# Fitting an antibody to a bacterial glycine-rich cell wall structural protein

A surface that mixes charged, polar and nonpolar groups poses a chemical problem: a binder must cover the nonpolar parts while replacing the water it strips from the rest. The site considered here, formed by loops and helices of a bacterial glycine-rich cell wall structural protein, is such a surface. The binder is an antibody Fv.

Target sequence: MKVMLATKGSALDSEIDDRFARAGYFLIYDDETQHLDVIDNSKQLSHGAGPQAVQIAIDNACCCLLSAIPGENAIKAIKSAGIEVYEAVGLSASQALEKLKTNQLKKL

Starting design: VH: EVQLVQSGAEVKKPGSSVKVSCKASGYTFTDYYMHWVRQAPGQGLEWIGEIDPEDGDTNYNQKFKDRATLTVDKSTSTAYMELSSLRSEDTAVYYCARLPDVEYGNDELVIWGQGTLVTVSS VL: DIQMTQSPSSVSASVGDRVTITCKASQGILNFLAWYQQKPGKSPKLLIYAAGILQSGVPSRFSDSGSGTDFTLTISSLQPEDFATYFCQQYYSALITFGGGTKVEIK

Here is the predicted structure of the unmutated complex.
């Protein structure tokens, strides 16, 4: 299962970013292999980042997104692709992953 | 009440420039992109470009990139669109607008200015 | 640029008719599509965004369907106040584009 996290930094000890689409990084964590892919999103140039962030989750076949609350447009697109969304602001990426495993995150 | 109020109609000669203003009220001006869209008589909507009022960063439709200039004045919450080298085919109603955006939380407020008729004739 | 092809360009219909308007994107846009109504001399009014979310205050006779590239606006039972021009808009790309418009005339 692959999990996408919207983070301020590139490591699992990084905080979940306050922003979804304009997060500094997107981390793609494979729970089975424990492999981490890091996508640098820190150089966003214009608005329209939301559709690109949603497309990343789809293209990587993510089951779940751990992030700040996305906008209503983004949530609809993410859920339509079969991706579950969880609010994780205030946590590190590793803390968010642990709380996901123990069903301690608010599903949106 | 959120409002976008535009400057009045203008009559211009070919080759001149026009600058249309758009005063925003009822919201935090710097939190949302401002868009400019035009509509020639009896025709469809044509996007000109957008500006981020926070830092002045712009994106333009390639068709207008050489002639359009978008600016803001944060102190008056006012956006401006200047179009140079006017031709008769630039005759249109010009709108400022907040358009749909997936970046801002649950704020889906779309609002259009009342429009500004710019007539280009000799 | 993402081209939005809207059809038909016009339709004449009677009060109570079902009207459908189509919008086709030149590439996939997920559900980042909006529909507008514009009456003569007025600014466009948002009806639907995110390819299915009805804007507050818009009557439930307006709906849409589709995703990816093919989208349809439906007015289930046309009312006298629905004569207007309708536009689709994609906001998948930062370079926003609109459909050419569909004029709905009440007869």
């Amino acid at each position: 299962m692959k999990v996408m996290l919207a983070t301020k930094g590139s490591a699992l000890d990084s905080e979940i970013d306050d922003r979804f689409a304009r997060a500094g990084y997107f981390l793609i964590y494979d729970d089975e292999t424990q492999h981490l892919d890091v996508i640098d999103n820190s150089k966003q140039l214009s608005h329209g980042a939301g559709p690109q962030a949603v497309q990343i989750a789809i293209d990587n076949a993510c089951c779940c997104l751990l992030s700040a609350i996305p906008g209503e447009n983004a949530i609809k697109a993410i859920k339509s692709a079969g991706i579950e969304v969880y609010e994780a602001v205030g946590l590190s990426a590793s803390q968010a992953l642990e709380k996901l495993k123990t069903n301690q995150l608010k599903k949106l | 009440e959120v409002q976008l109020v535009q400057s009045g109609a203008e009559v211009k000669k070919p080759g001149s420039s026009v600058k249309v203003s758009c005063k925003a009220s009822g919201y935090t001006f710097t939190d949302y992109y401002m868009h400019w869209v035009r509509q020639a008589p009896g025709q469809g909507l044509e996007w000109i470009g957008e500006i981020d009022p926070e830092d002045g960063d712009t994106n333009y439709n390639q068709k207008f990139k050489d002639r359009a200039t978008l600016t803001v004045d944060k102190s008056t919450s006012t956006a401006y669109m200047e179009l140079s080298s006017l031709r008769s085919e630039d005759t249109a109603v010009y709108y400022c607008a907040r358009l749909p955006d997936v970046e801002y939380g649950n704020d889906e407020l779309v609002i259009w200015g009342q429009g500004t008729l710019v007539t280009v004739s000799s | 640029d993402i081209q939005m092809t809207q059809s038909p360009s016009s339709v004449s219909a009677s009060v109570g008719d079902r009207v459908t308007i189509t919008c086709k994107a030149s590439q996939g846009i997920l559900n980042f599509l909006a529909w507008y109504q514009q009456k003569p001399g007025k600014s466009p009014k948002l009806l639907i965004y995110a390819a299915g979310i009805l804007q507050s205050g818009v009557p439930s006779r307006f709906s849409d369907s589709g995703s990816g590239t093919d989208f349809t606006l439906t007015i289930s039972s046309l009312q006298p106040e629905d004569f207007a021009t309708y536009f689709c808009q994609q906001y998948y790309s930062a370079l926003i584009t609109f459909g050419g418009g569909t004029k709905v005339e009440i007869k």

All structures and binding outcomes described here are computed rather than measured. Residues are numbered sequentially along each chain, not by an antibody convention. Each variant is compared with the baseline, the best design up to that point.

## Heavy-chain Tyr33 to Arg

Heavy-chain Tyr33, in CDR-H1, lies against target His47 and hydrogen-bonds to its backbone and to target Arg22. If you make it Arg, predicted binding stays about level, and the baseline stands. Arginine gives up those contacts and puts a like charge near target Arg22. New packing elsewhere, including heavy-chain Asn59 against target His47, may compensate.

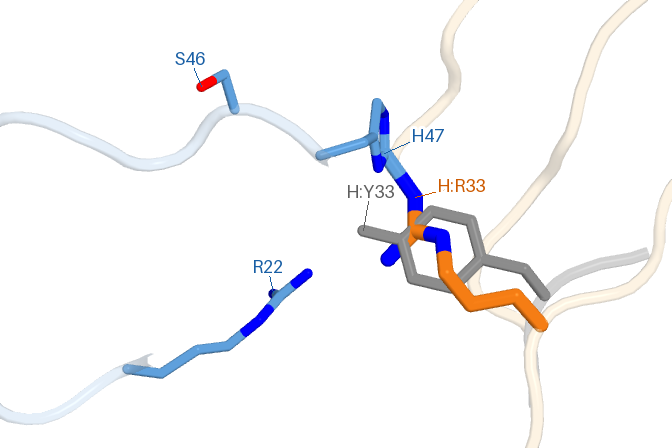
Heavy-chain Tyr33 (gray) to Arg (orange), with target Arg22, Ser46 and His47 in blue. Only one of the repeated predictions is pictured each time, with dashes for its possible hydrogen bonds; the description keeps to bonds found in a majority of the models.

## Heavy-chain Glu103 to Trp

In CDR-H3, heavy-chain Glu103 rests against target Arg22 and forms a salt bridge with it. For predicted binding, the edit to Trp is detrimental. The variant cannot be placed reliably on the target, so no contacts are available to explain the loss.

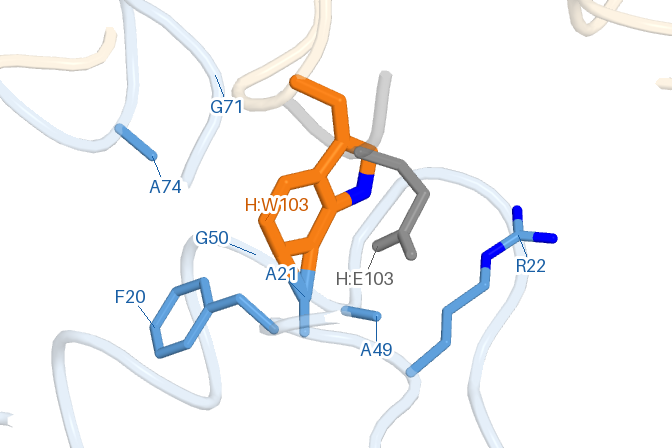
Heavy-chain Glu103 to Trp, with target Phe20, Ala21 and Arg22.

## Light-chain Phe32 to Tyr

Light-chain Phe32, in CDR-L1, nestles against target Pro51, Asn73 and Ala77. In the Tyr variant, the modelled interaction is greatly weakened. No dependable binding arrangement emerges. Since tyrosine adds only a hydroxyl, the site may lack room or a hydrogen-bond partner for that group.

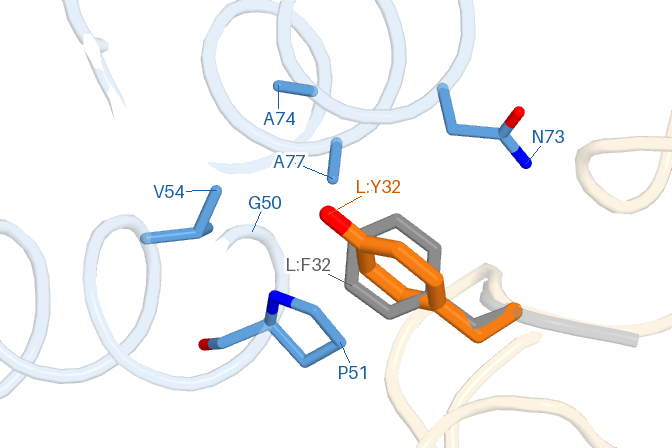
Light-chain Phe32 to Tyr, with target Pro51, Val54, Asn73 and Ala77.

## Heavy-chain Glu103 to Met

Methionine removes the charge that pairs heavy-chain Glu103 with target Arg22. According to the prediction, this variant binds much like the baseline, which is retained. Methionine lies along target Arg22 and Ser46, while heavy-chain Tyr33 loses its hydrogen bond to that arginine. Packing by a flexible side chain can apparently stand in for the salt bridge.

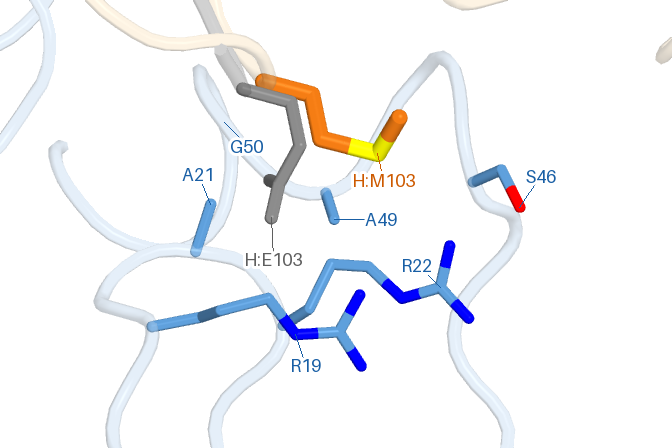
Heavy-chain Glu103 to Met, with target Arg22 and Ser46.

## Heavy-chain Tyr104 to Glu

Heavy-chain Tyr104, in CDR-H3, only grazes target Gly71. Predicted affinity after the edit to Glu is improved, and this variant becomes the baseline.

The glutamate fits against target Arg19, Phe20 and Ala21 and hydrogen-bonds to the backbone of the latter two. Heavy-chain Asp101 gains a hydrogen bond to target His47, although heavy-chain Tyr33 and light-chain Tyr49 lose theirs to the target. A carboxylate is a good partner for backbone NH groups, so the gain probably comes from engaging this target loop.

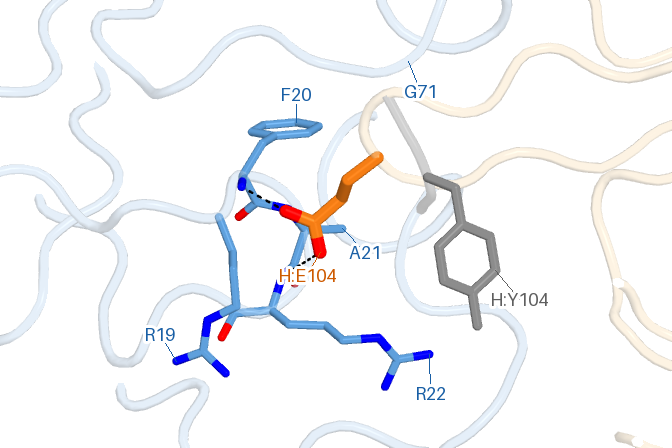
Heavy-chain Tyr104 to Glu, with target Arg19, Phe20, Ala21 and Gly71.

## Heavy-chain Glu50 to Arg

Heavy-chain Glu50, in CDR-H2, touches target His47 and hydrogen-bonds to it. If you substitute Arg, computed binding goes down. The arginine merely brushes target Leu45, and heavy-chain Asp101 also lets go of target His47. The likely cost is leaving that histidine without two acidic partners.

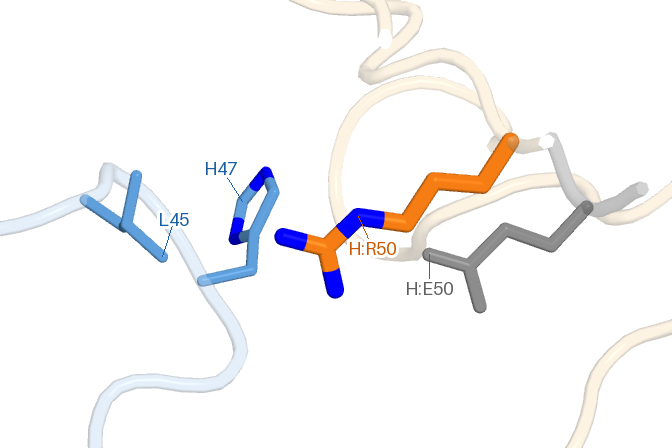
Heavy-chain Glu50 to Arg, with target Leu45 and His47.

## Heavy-chain Tyr33 to Thr and Leu99 to Ala

Heavy-chain Tyr33 now only leans on target His47, while heavy-chain Leu99, in CDR-H3, has no lasting target contact. As far as predicted binding goes, changing them to Thr and Ala, respectively, is beneficial. Both edits enter the baseline.

Neither smaller residue touches the target consistently, but the antibody shifts position. Heavy-chain Asn59 meets target His47, heavy-chain Glu103 reaches target Arg19, and the backbone of heavy-chain Val102 hydrogen-bonds to target Arg22. Heavy-chain Asp101 loses its contacts with target His47 and Asn73. Removing bulk may allow a better overall fit, though the effects of the two edits cannot be separated.

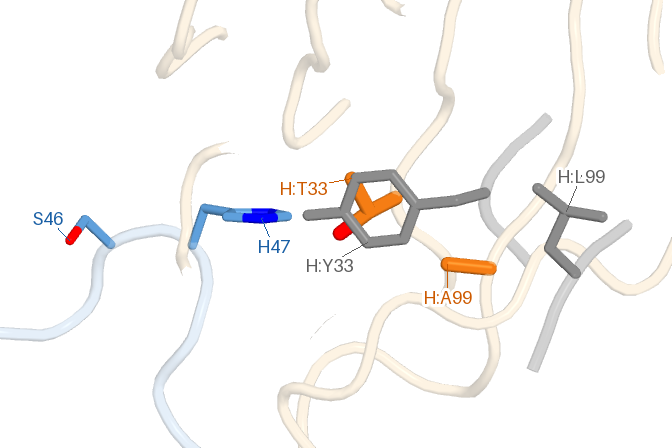
Heavy-chain Tyr33 to Thr and Leu99 to Ala, with target Ser46 and His47.

## Light-chain Tyr49 to Glu

In this baseline, light-chain Tyr49, a framework residue, sits against target Glu72 and hydrogen-bonds to it. In the Glu variant, the predicted interaction is weakened. The new side chain makes only glancing contact with target Asn73. Losing a hydrogen-bond donor and bringing negative charge toward target Glu72 probably outweigh the polar contacts gained by the heavy chain.

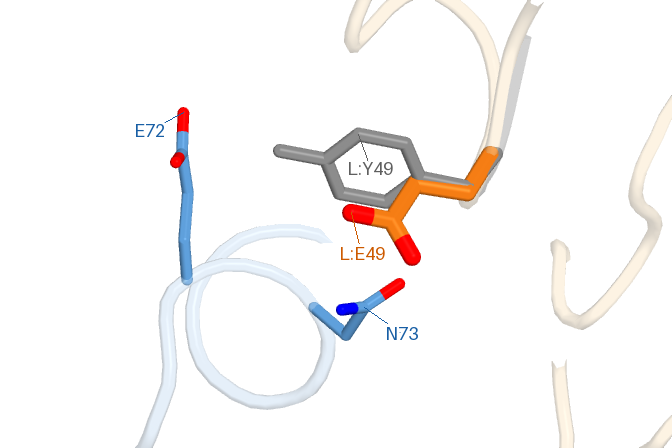
Light-chain Tyr49 to Glu, with target Glu72 and Asn73.

## Light-chain Asn31 to Val

Light-chain Asn31, in CDR-L1, touches target Ala77. The Val variant is predicted to bind better than the baseline and replaces it. Valine covers both Lys76 and Ala77 of the target, and light-chain Ala50 takes over from light-chain Ile53 in packing against that lysine. A nonpolar side chain plausibly suits the alanine methyl group and the lysine's hydrocarbon stem better than an amide does.

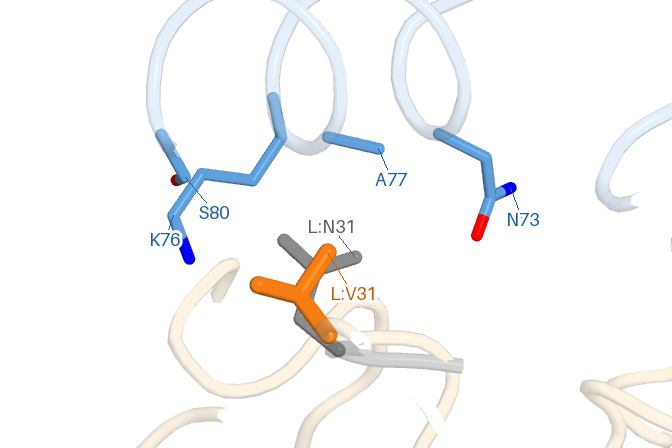
Light-chain Asn31 to Val, with target Lys76 and Ala77.

## Heavy-chain Val102 to Thr

Heavy-chain Val102, in CDR-H3, hydrogen-bonds through its backbone to target Arg22. If you put Thr here, predicted binding stays roughly the same, and the baseline keeps valine. The bond persists, presumably because a side chain of similar shape leaves the backbone undisturbed.

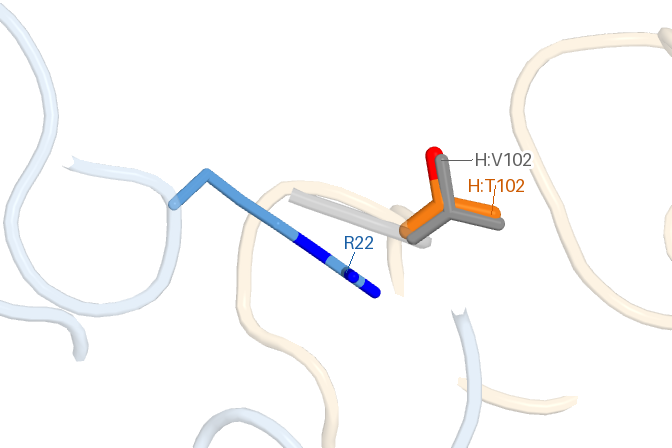
Heavy-chain Val102 to Thr, with target Arg22.

## Heavy-chain Gly105 to Leu

Heavy-chain Gly105, in CDR-H3, shares a backbone-to-backbone hydrogen bond with target Gly50. For modelled binding, the edit to Leu is detrimental. Leucine keeps the bond and adds packing against target Arg22 and Ala49, so the contacts do not explain the result. The loop may need a conformation that glycine adopts more easily.

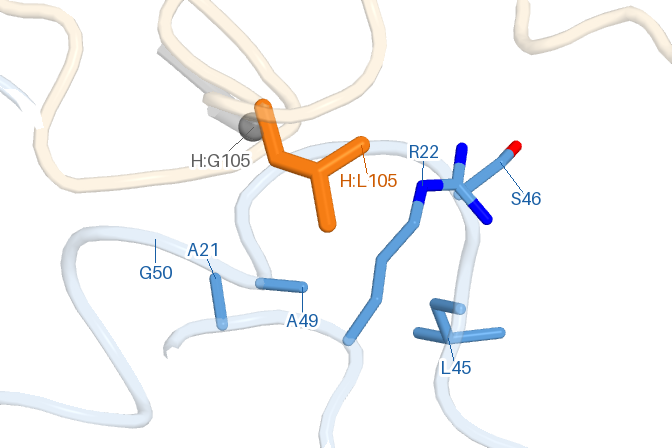
Heavy-chain Gly105 to Leu, with target Arg22, Ala49 and Gly50.

## Heavy-chain Glu103 to Tyr

Heavy-chain Glu103 by now only skims target Arg19, Ala21 and Arg22. In the Tyr variant, the computed interaction is essentially preserved, and the edit is not carried forward. Tyrosine rests against target Arg19, a contact that may be too peripheral to matter.

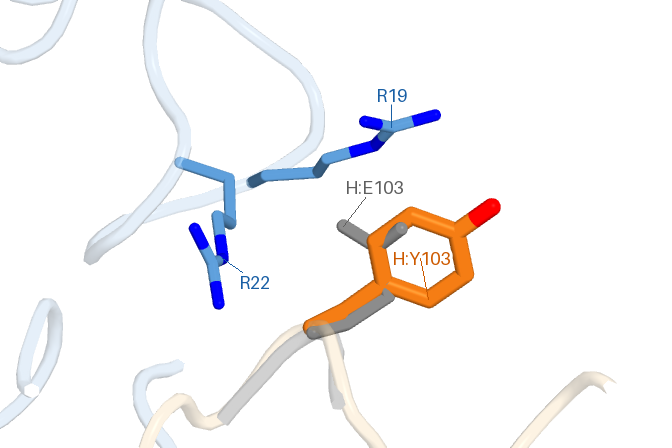
Heavy-chain Glu103 to Tyr, with target Arg19 and Arg22.

## Light-chain Phe32 to Ile

Light-chain Phe32 now spans target Pro51, Val54, Asn73 and Ala77. Expected affinity after the edit to Ile is sharply reduced. Of those partners, isoleucine keeps only the proline. Hydrophobicity alone seems insufficient: the shorter, branched side chain does not bridge the two target helices as the flat ring does.

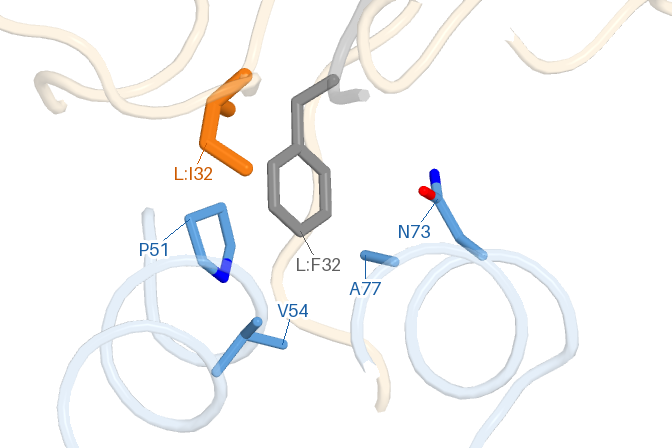
Light-chain Phe32 to Ile, with target Pro51, Val54, Asn73 and Ala77.

## Light-chain Tyr49 to His

Light-chain Tyr49 offers target Glu72 both packing and a hydrogen bond. According to the prediction, the His variant binds about as well as the baseline, which stays unchanged. Histidine loses the packing but keeps the bond. Taken with the Glu variant, this suggests that donating a hydrogen bond matters more here than ring size.

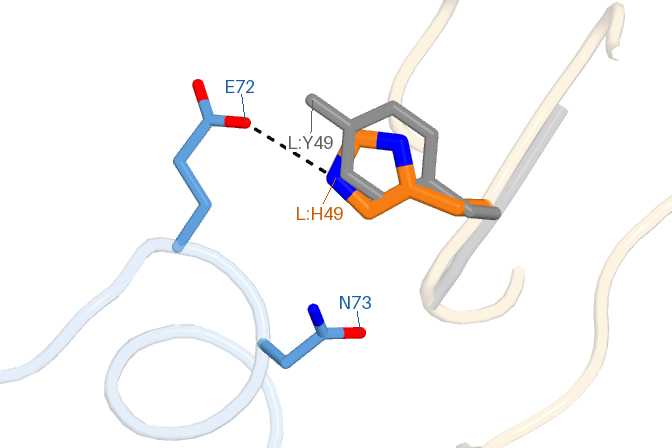
Light-chain Tyr49 to His, with target Glu72 and Asn73.

## Light-chain Leu30 to Phe and Phe32 to Trp

In CDR-L1, light-chain Leu30 touches target Ile58, while light-chain Phe32 covers target Pro51, Val54, Asn73 and Ala77. If you enlarge them to Phe and Trp, respectively, predicted binding goes down.

Both positions keep their partners, and the new phenylalanine also reaches target Ala77, Ser80 and Ala81. However, light-chain Val31, Tyr49 and Tyr91 lose their packing against target Lys76, Glu72 and Asn73, respectively, as other contacts form. The larger rings may displace their neighbours, but neither edit can be blamed alone.

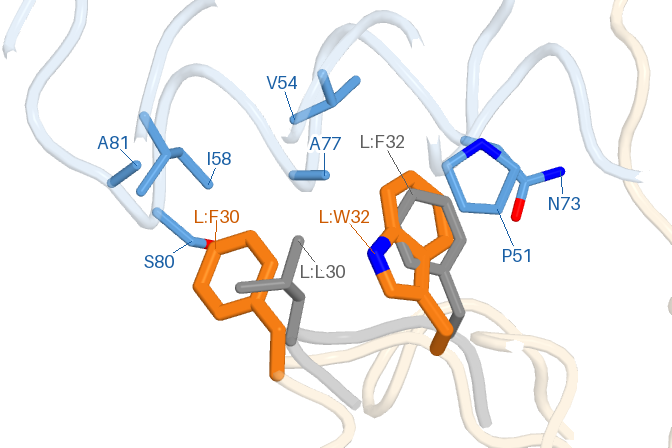
Light-chain Leu30 to Phe and Phe32 to Trp, with target Pro51, Ile58, Asn73 and Ala77.

## The resulting design

The best design of the series carries heavy-chain Tyr33 to Thr, Leu99 to Ala and Tyr104 to Glu, together with light-chain Asn31 to Val. It is predicted to bind far better than the start, and its interface is modelled with confidence.

Final design: VH: EVQLVQSGAEVKKPGSSVKVSCKASGYTFTDYTMHWVRQAPGQGLEWIGEIDPEDGDTNYNQKFKDRATLTVDKSTSTAYMELSSLRSEDTAVYYCARAPDVEEGNDELVIWGQGTLVTVSS VL: DIQMTQSPSSVSASVGDRVTITCKASQGILVFLAWYQQKPGKSPKLLIYAAGILQSGVPSRFSDSGSGTDFTLTISSLQPEDFATYFCQQYYSALITFGGGTKVEIK

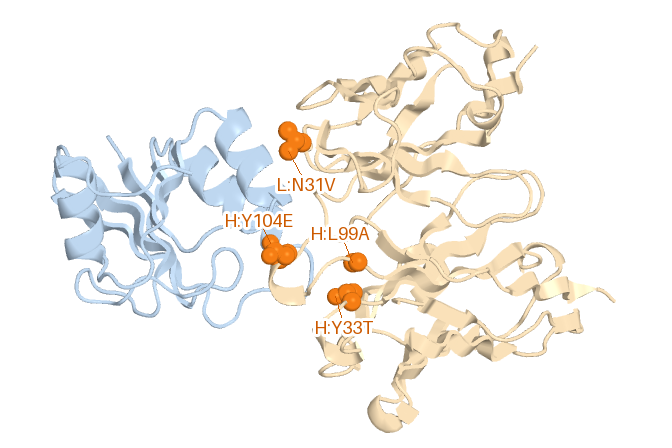
The final complex, with the target pale blue, the binder pale orange and side chains that differ from the start as orange spheres.

## What this target wants from a binder

Against the target's helices, the predictions favor nonpolar packing, above all from phenylalanine at light-chain position 32, supported by valine at position 31. Polar contacts surround this patch. Light-chain position 49 suits a donor such as Tyr or His for target Glu72, and light-chain Tyr91 and Tyr92 hydrogen-bond to target Asn73 and Gln55.

On the heavy chain, which meets the target's loops, the predictions favor Glu50 as a partner for target His47, along with glutamate at position 104, glycine at 105, and the small pair Thr33 and Ala99. Heavy-chain position 102 accepts Val or Thr, and 103 accepts Glu, Met or Tyr in the backgrounds tried.

The predictions disfavor Tyr or Ile at light-chain position 32, enlarging light-chain positions 30 and 32 together, and an acid facing target Glu72. On the heavy chain they disfavor Arg at 50, Trp at 103 and Leu at 105. Across the site, they reward matching shape and chemistry more consistently than adding contacts.